The binder covers a largely acidic surface of a DUF4258 domain-containing protein, where several strands run beside a helix and hydrophobic side chains lie among the charges.

Target sequence: MQNRLKLRRHAHERRFKRDIRRDEIREVLENGEVIEERPEATPFPKYTMLGWTRYGSRPLHVVAADDEEKDVTYVLTVYEPDPDLWTDDFREKRD

Starting nanobody (VHH): QVQLQESGGGLVQAGGSLRLSCAASAASLRYYDVGWYRQAPGKERAAAAAADRRGNTEAADSVKGRFTISRDNAKNTVYLQMNSLKPEDTAVYYCAAKFSGILGRDYWGQGTQVTVSS

Backbone model:
Amino acid sequence: MQNRLKLRRHAHERRFKRDIRRDEIREVLENGEVIEERPEATPFPKYTMLGWTRYGSRPLHVVAADDEEKDVTYVLTVYEPDPDLWTDDFREKRD
Amino acid sequence: QVQLQESGGGLVQAGGSLRLSCAASAASLRYYDVGWYRQAPGKERAAAAAADRRGNTEAADSVKGRFTISRDNAKNTVYLQMNSLKPEDTAVYYCAAKFSGILGRDYWGQGTQVTVSS
């Protein structure tokens, strides 16, 4: 059951600029934590995964949408969350 | 990295009650479907009760009316209230958290033993 990851252009540009590898994105999607869900999003439901890379020193947020029919996960964006904008655990935005 | 830890198991007489707890750490359970599963000696692990993230619950036919699952997202904890226990309920009980994402993994606790004596 080999799922295909497809990075949208924005995610592709972000990951290259920020030195985020494709295998790190997959690791976050597989072993991370869901911190936000947009089930009403079209054409596919969206969700945000939080995970940690570089031996736990670097948080990542991966925004993704699944096409279950094609067994494809679209990566819409990826970023290292800004600690000024997110709580210390990176699960919620600061007020 | 969701980590789940069960507690509340033990030895109880038939007809008695137990309340199992499953505390989550390193993640919020808010976006997960949760459930209790059990594995009796020599049998496969089977679902006992489940609660989706919208609040809908189900129970296996063998425990329906006796077991009630609940969750408290503010305490990041899932509960299983077990009433009218029977010897056939003897098993290791596991808490699970599941997300329906294609790549997402299911998370499991280490299990807690429930033993119901005659």

Numbering is sequential along each chain, without an antibody scheme, and residues belong to the binder unless marked as the target's. Initially, CDR1 lies along target strand residues E33 to E37, R53 in CDR2 pairs with target E37, and CDR3 spans from target L29 in the helix to target D66 and D71. All structures and outcomes here come from computation, and none has been checked by experiment.

## Mutant 1: S28T/Y31F

In CDR1, S28 makes a backbone hydrogen bond to target E33, and Y31 lies along target V34 to E37. Does S28T/Y31F cost us anything in binding? No, it gains predicted binding and becomes the parent sequence, the best so far, on which further mutations are made.

F31 covers the same stretch, but T28 only grazes the target, and its backbone bond disappears, as does one from A26 to target R91. These contacts do not explain the gain.

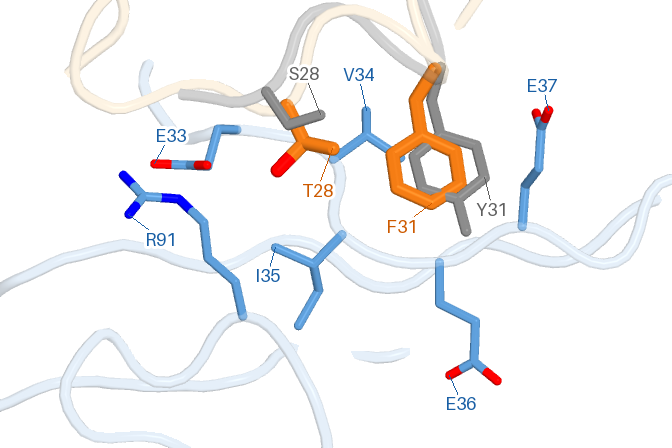
S28T/Y31F (old side chains gray, new ones orange) beside target E33 to E37 and R91 (blue). Here and below, any dashes link polar atoms that lie close in one sampled model; the description keeps to bonds found in a majority of the models.

## Mutant 2: G104D

G104 in CDR3 brushes target L29 and E30. What does G104D do to affinity? It sharply reduces predicted affinity, so the parent sequence stays.

No reliable binding arrangement emerges. A carboxylate here may be repelled by target E30.

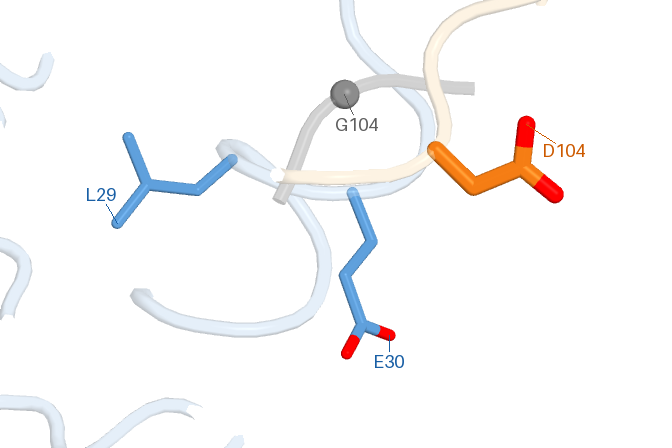
G104D laid onto the parent sequence's pose, near target L29 and E30.

## Mutant 3: L103D/G104L

L103 rests against target N3, L29 and T73, while G104 skims the helix. If L103D/G104L went into the binder, would the complex be more or less stable? Much less stable, by prediction, and the pair is dropped.

The binder cannot be placed with confidence. Putting charge at a hydrophobic contact and crowding position 104 are both plausible causes.

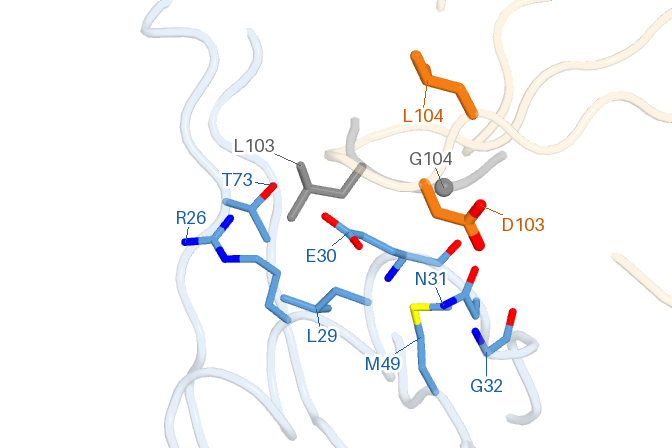
L103D/G104L with target R26, L29 to G32, M49 and T73.

## Mutant 4: Y32W/I102R

Y32 touches target V34 and hydrogen-bonds to its backbone. I102 meets target N3, D66, E68 and D71, with a backbone bond to D66. Does Y32W/I102R cost us any binding? Yes, a large loss is predicted, and neither mutation is kept.

The new contacts are uncertain. Arginine might seem suited to acidic neighbours, but it replaces a compact hydrophobic group, while tryptophan lacks the tyrosine hydroxyl. Either could be responsible.

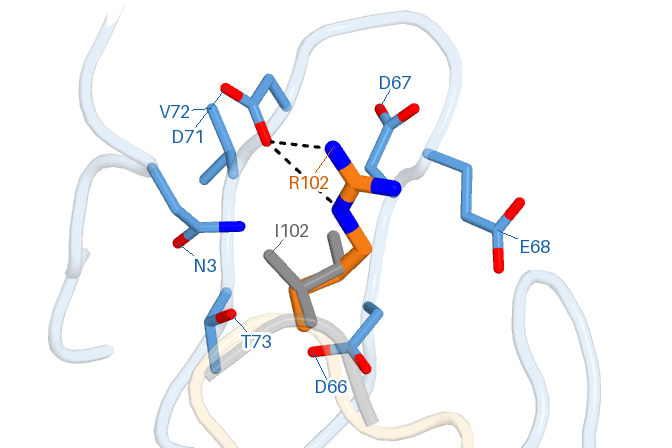
I102R among target N3, D66, E68 and D71.

## Mutant 5: F31Y/I102L

F31 lies along target V34 to E37, and I102 against target N3, D66, E68 and D71. What does F31Y/I102L do to affinity? It leaves predicted affinity about the same, and the parent sequence stands.

Y31 adds a hydrogen bond to the target I35 backbone, and the backbone bonds at positions 26 and 28 return. L102 keeps the acidic contacts but loses target N3. Extra hydrogen bonds need not help, since polar groups give up water to form them.

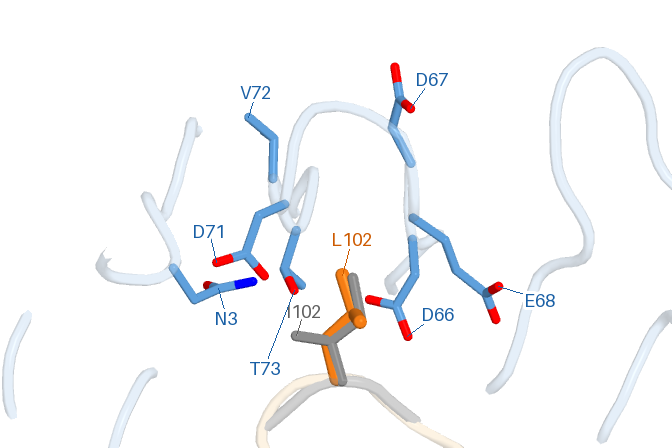
I102L with target N3, D66, E68 and D71.

## Mutant 6: L103V

L103 reaches target N3, L29 and T73. With L103V, would the complex be more or less stable? Less stable in the model, so leucine stays.

No dependable pose is found. Valine is also hydrophobic, but may be too short to span these residues.

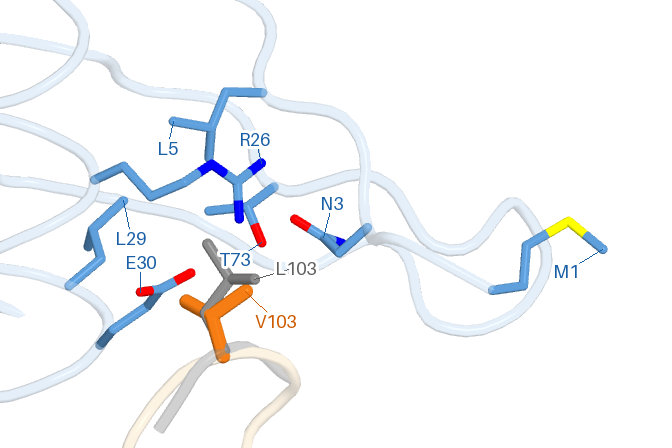
L103V near target N3, R26, L29 and T73.

## Mutant 7: G104S

G104 has only glancing contact with target L29 and E30. Does G104S cost us anything in binding? No, predicted binding improves greatly, and this becomes the parent sequence.

S104 keeps those light contacts and adds another with target M49, too little to explain so large a gain. A small, uncharged side chain may steady the loop without crowding it.

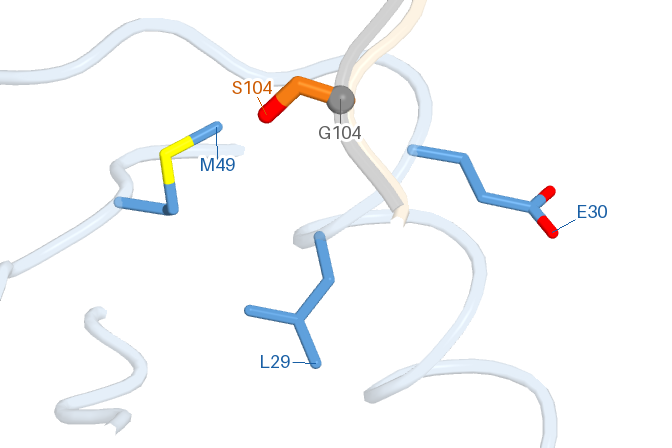
G104S beside target L29, E30 and M49.

## Mutant 8: F99Y

F99 in CDR3 sits against target V34 and Y47. What does F99Y do to affinity? It greatly reduces computed affinity, and the parent sequence is retained.

The binder's placement is uncertain, so contacts offer no explanation. The added hydroxyl may be hard to accommodate in the loop as it stands.

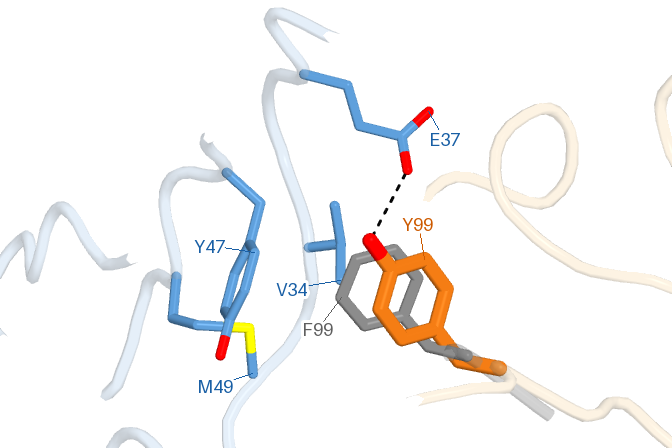
F99Y with target V34, E37, Y47 and M49.

## Mutant 9: A26P/S100G

A26 grazes target E33 and R91, as S100 does target D66 and E68. If A26P/S100G went in, would the complex be more or less stable? About equally stable, by prediction, and the pair is not adopted.

Both new residues stay peripheral, which may explain the tolerance. Nearby contacts shuffle: I102 and L103 leave target N3, for example, and pick up target V72 and L5 respectively.

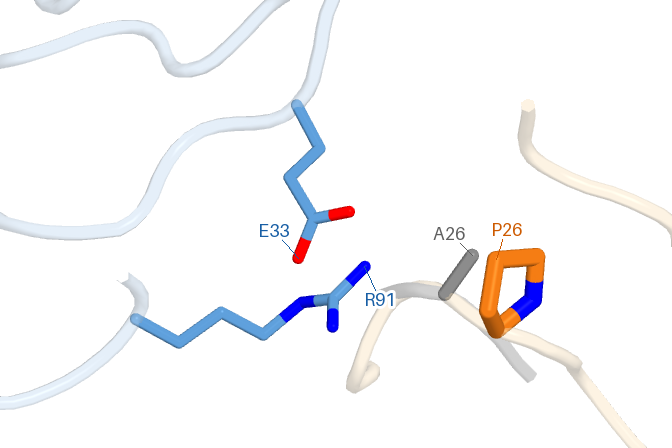
A26P near target E33 and R91.

## Mutant 10: F31V

The F31 ring covers target V34 to E37. Does F31V cost us any binding? Yes, predicted binding falls steeply, so F31 stays.

No convincing complex emerges. Valine, short and branched near the backbone, probably cannot cover enough of the strand.

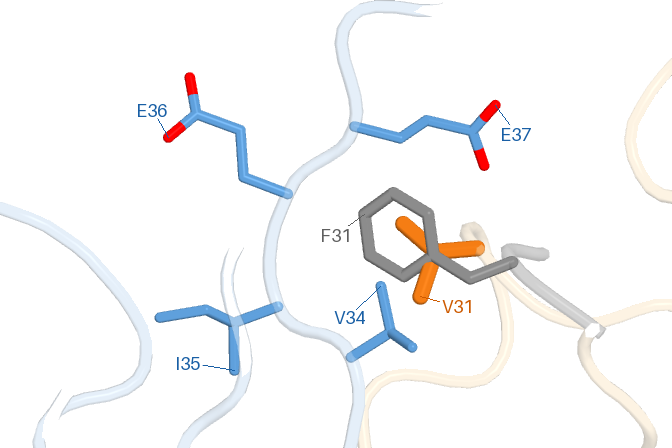
F31V beside target V34 to E37.

## Mutant 11: F99I/S104W

F99 contacts target V34 and Y47, while S104 brushes target L29, E30 and M49. What does F99I/S104W do to affinity? It lowers expected affinity severely and is discarded.

Without a trustworthy pose, the cause is unresolved. Losing the ring at 99 or forcing a large one into 104 could each disrupt CDR3.

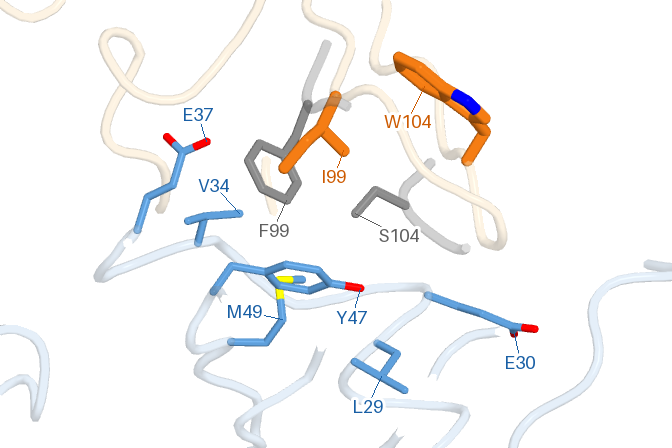
F99I/S104W with target L29, E30, V34, Y47 and M49.

## Mutant 12: S104N/R105L

S104 sits lightly against the helix, while R105 touches target N31 and bonds backbone to backbone with target E30. Would S104N/R105L make the complex more or less stable? Less stable, as modelled, so neither is kept.

N104 bonds to the target L29 backbone and presses on target M49. L105 keeps its backbone bond but leans on target E30. Losing a positive charge near acidic residues, or enlarging 104, may outweigh the new contacts.

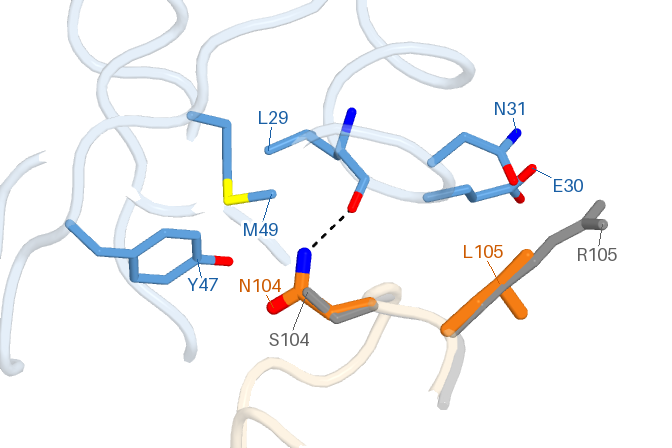
S104N/R105L near target L29, E30, N31 and M49.

## Mutant 13: A26V/F31L

A26 scarcely reaches target E33 and R91, while F31 spans target V34 to E37. Does A26V/F31L cost us anything? No, predicted binding holds about level, and the parent sequence is unchanged.

V26 settles against target E33, L31 covers the same four residues as F31, and S25 and T28 gain hydrogen bonds. Reach may matter more than aromaticity at 31, although V26 could be compensating.

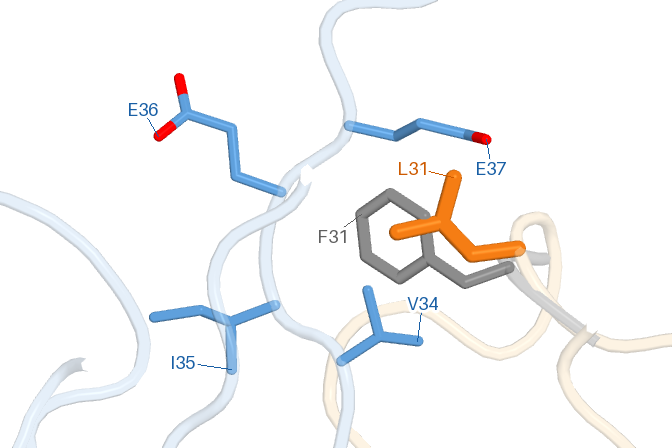
F31L along target V34 to E37.

## Mutant 14: F99Y/G101S

F99 rests on target V34 and Y47, and G101 skims target Y47 and D66. What does F99Y/G101S do to affinity? It raises predicted affinity, giving a new parent sequence.

Y99 keeps the ring contacts and hydrogen-bonds to target E37, while S101 fits against target Y47. L103 loses contact with target R26. Since F99Y alone does much worse in the same background, serine may shape the loop so that the tyrosine hydroxyl finds a partner. G101S alone is untested.

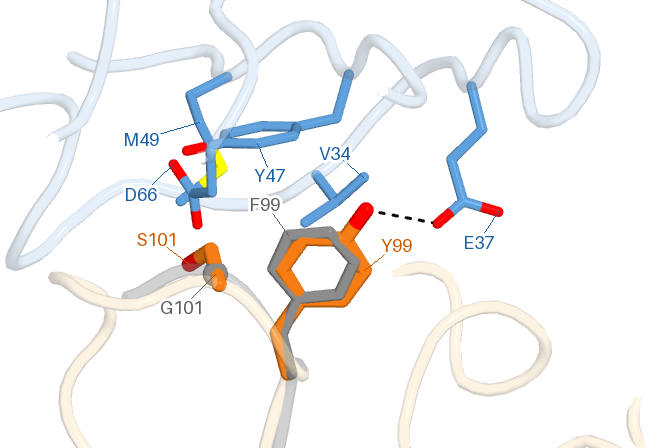
F99Y/G101S with target V34, E37, Y47 and D66.

## Mutant 15: S101K/Y107F

S101 touches target Y47, and Y107 hydrogen-bonds to the backbone of target N31 and G32. If S101K/Y107F went in, would the complex be more or less stable? Less stable, by prediction, and both are dropped.

K101 contacts target Y47 and M49 and bonds to the target L29 backbone. However, F107 loses the tyrosine's hydrogen bonds, and R105 its backbone bond to target E30. The missing hydroxyl or the longer lysine may unseat CDR3.

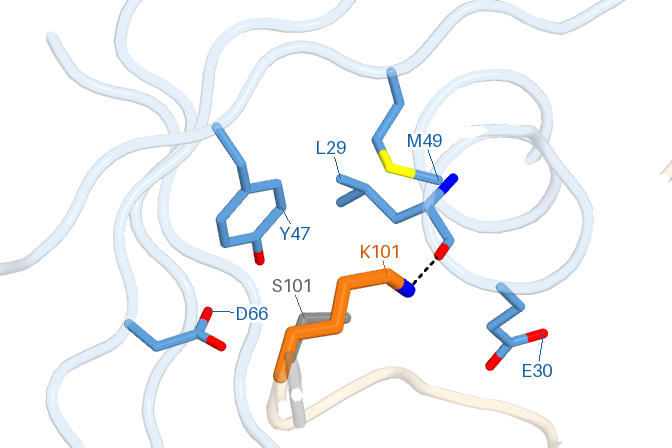
S101K among target L29, E30, Y47 and M49.

## Mutant 16: Y32L/S104F

Y32 holds target V34 through packing and a hydrogen bond, while S104 grazes target L29, E30 and M49. Does Y32L/S104F cost us any binding? Yes, the predicted loss is large, and the parent sequence stays.

No pose is reliable. Leucine cannot make the tyrosine's bond, and phenylalanine may overfill position 104.

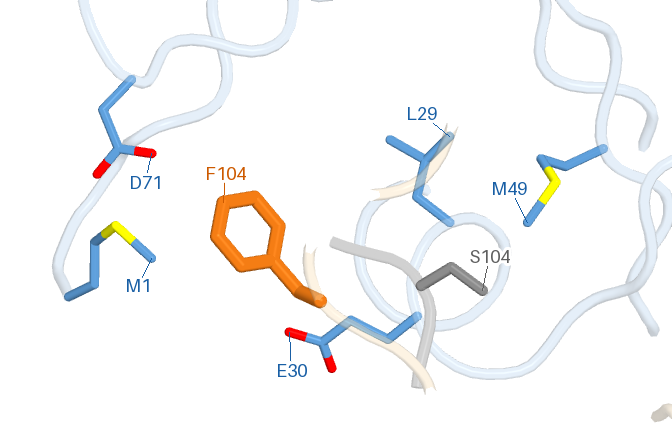
S104F laid onto the parent sequence's pose, near target L29, E30 and M49.

## Mutant 17: Y99W

Y99 lies against target V34, E37 and Y47, hydrogen-bonding to that glutamate. What does Y99W do to affinity? It reduces modelled affinity, so tyrosine stays.

W99 keeps these neighbours and adds target M49 but loses the hydrogen bond. The extra surface apparently does not make up for it.

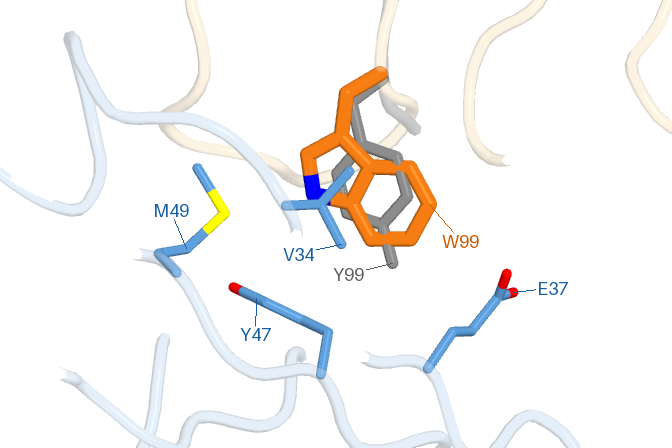
Y99W with target V34, E37, Y47 and M49.

## Mutant 18: S100D/L103Y

S100 brushes target E68, and L103 rests on target L29 and T73. Would S100D/L103Y make the complex more or less stable? Far less stable in the prediction, and the pair is rejected.

Y103 additionally reaches target N3, L5, R26 and E30, but D100 puts negative charge close to target E68. Repulsion is a likely cause, though the larger ring may contribute.

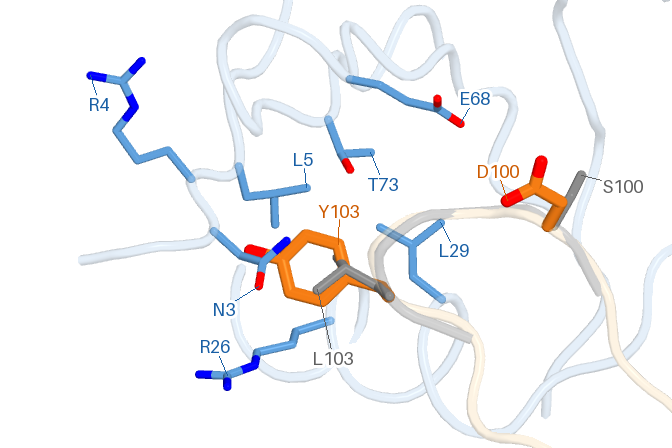
S100D/L103Y with target N3, L5, R26, L29, E68 and T73.

## What the target wants

The best design is mutant 14, carrying S28T/Y31F/F99Y/G101S/G104S. It is predicted to bind far better than the starting nanobody, with a confidently modelled interface.

Final sequence: QVQLQESGGGLVQAGGSLRLSCAASAATLRFYDVGWYRQAPGKERAAAAAADRRGNTEAADSVKGRFTISRDNAKNTVYLQMNSLKPEDTAVYYCAAKYSSILSRDYWGQGTQVTVSS

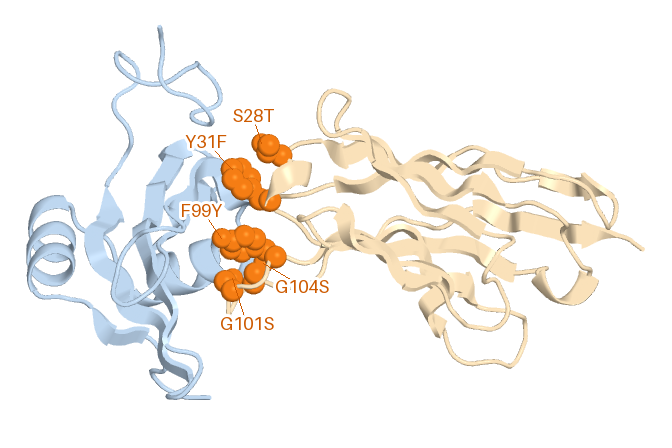
The final complex, with the target pale blue, the binder pale orange and side chains changed from the start as orange spheres.

Along the target strand from V34 to E37, the predictions favor an aromatic residue, or possibly leucine, at 31. The best design also retains Y32, bonded to the strand's backbone, and the salt bridge from R53 to target E37. Position 99 appears to want a single aromatic ring, with tyrosine favored only alongside S101.

Further along CDR3, the predictions favor isoleucine or perhaps leucine at 102, leucine at 103 against target L29 and T73, and a small, neutral serine at 104. R105 and Y107 bond to the target backbone from E30 to G32 and seem worth keeping, though neither is changed alone. Positions 26 and 100 look more permissive.

The predictions disfavor valine at 31 or 103, negative charge near target E30 or E68, and probably bulky side chains at 104, although those appear only in double mutants.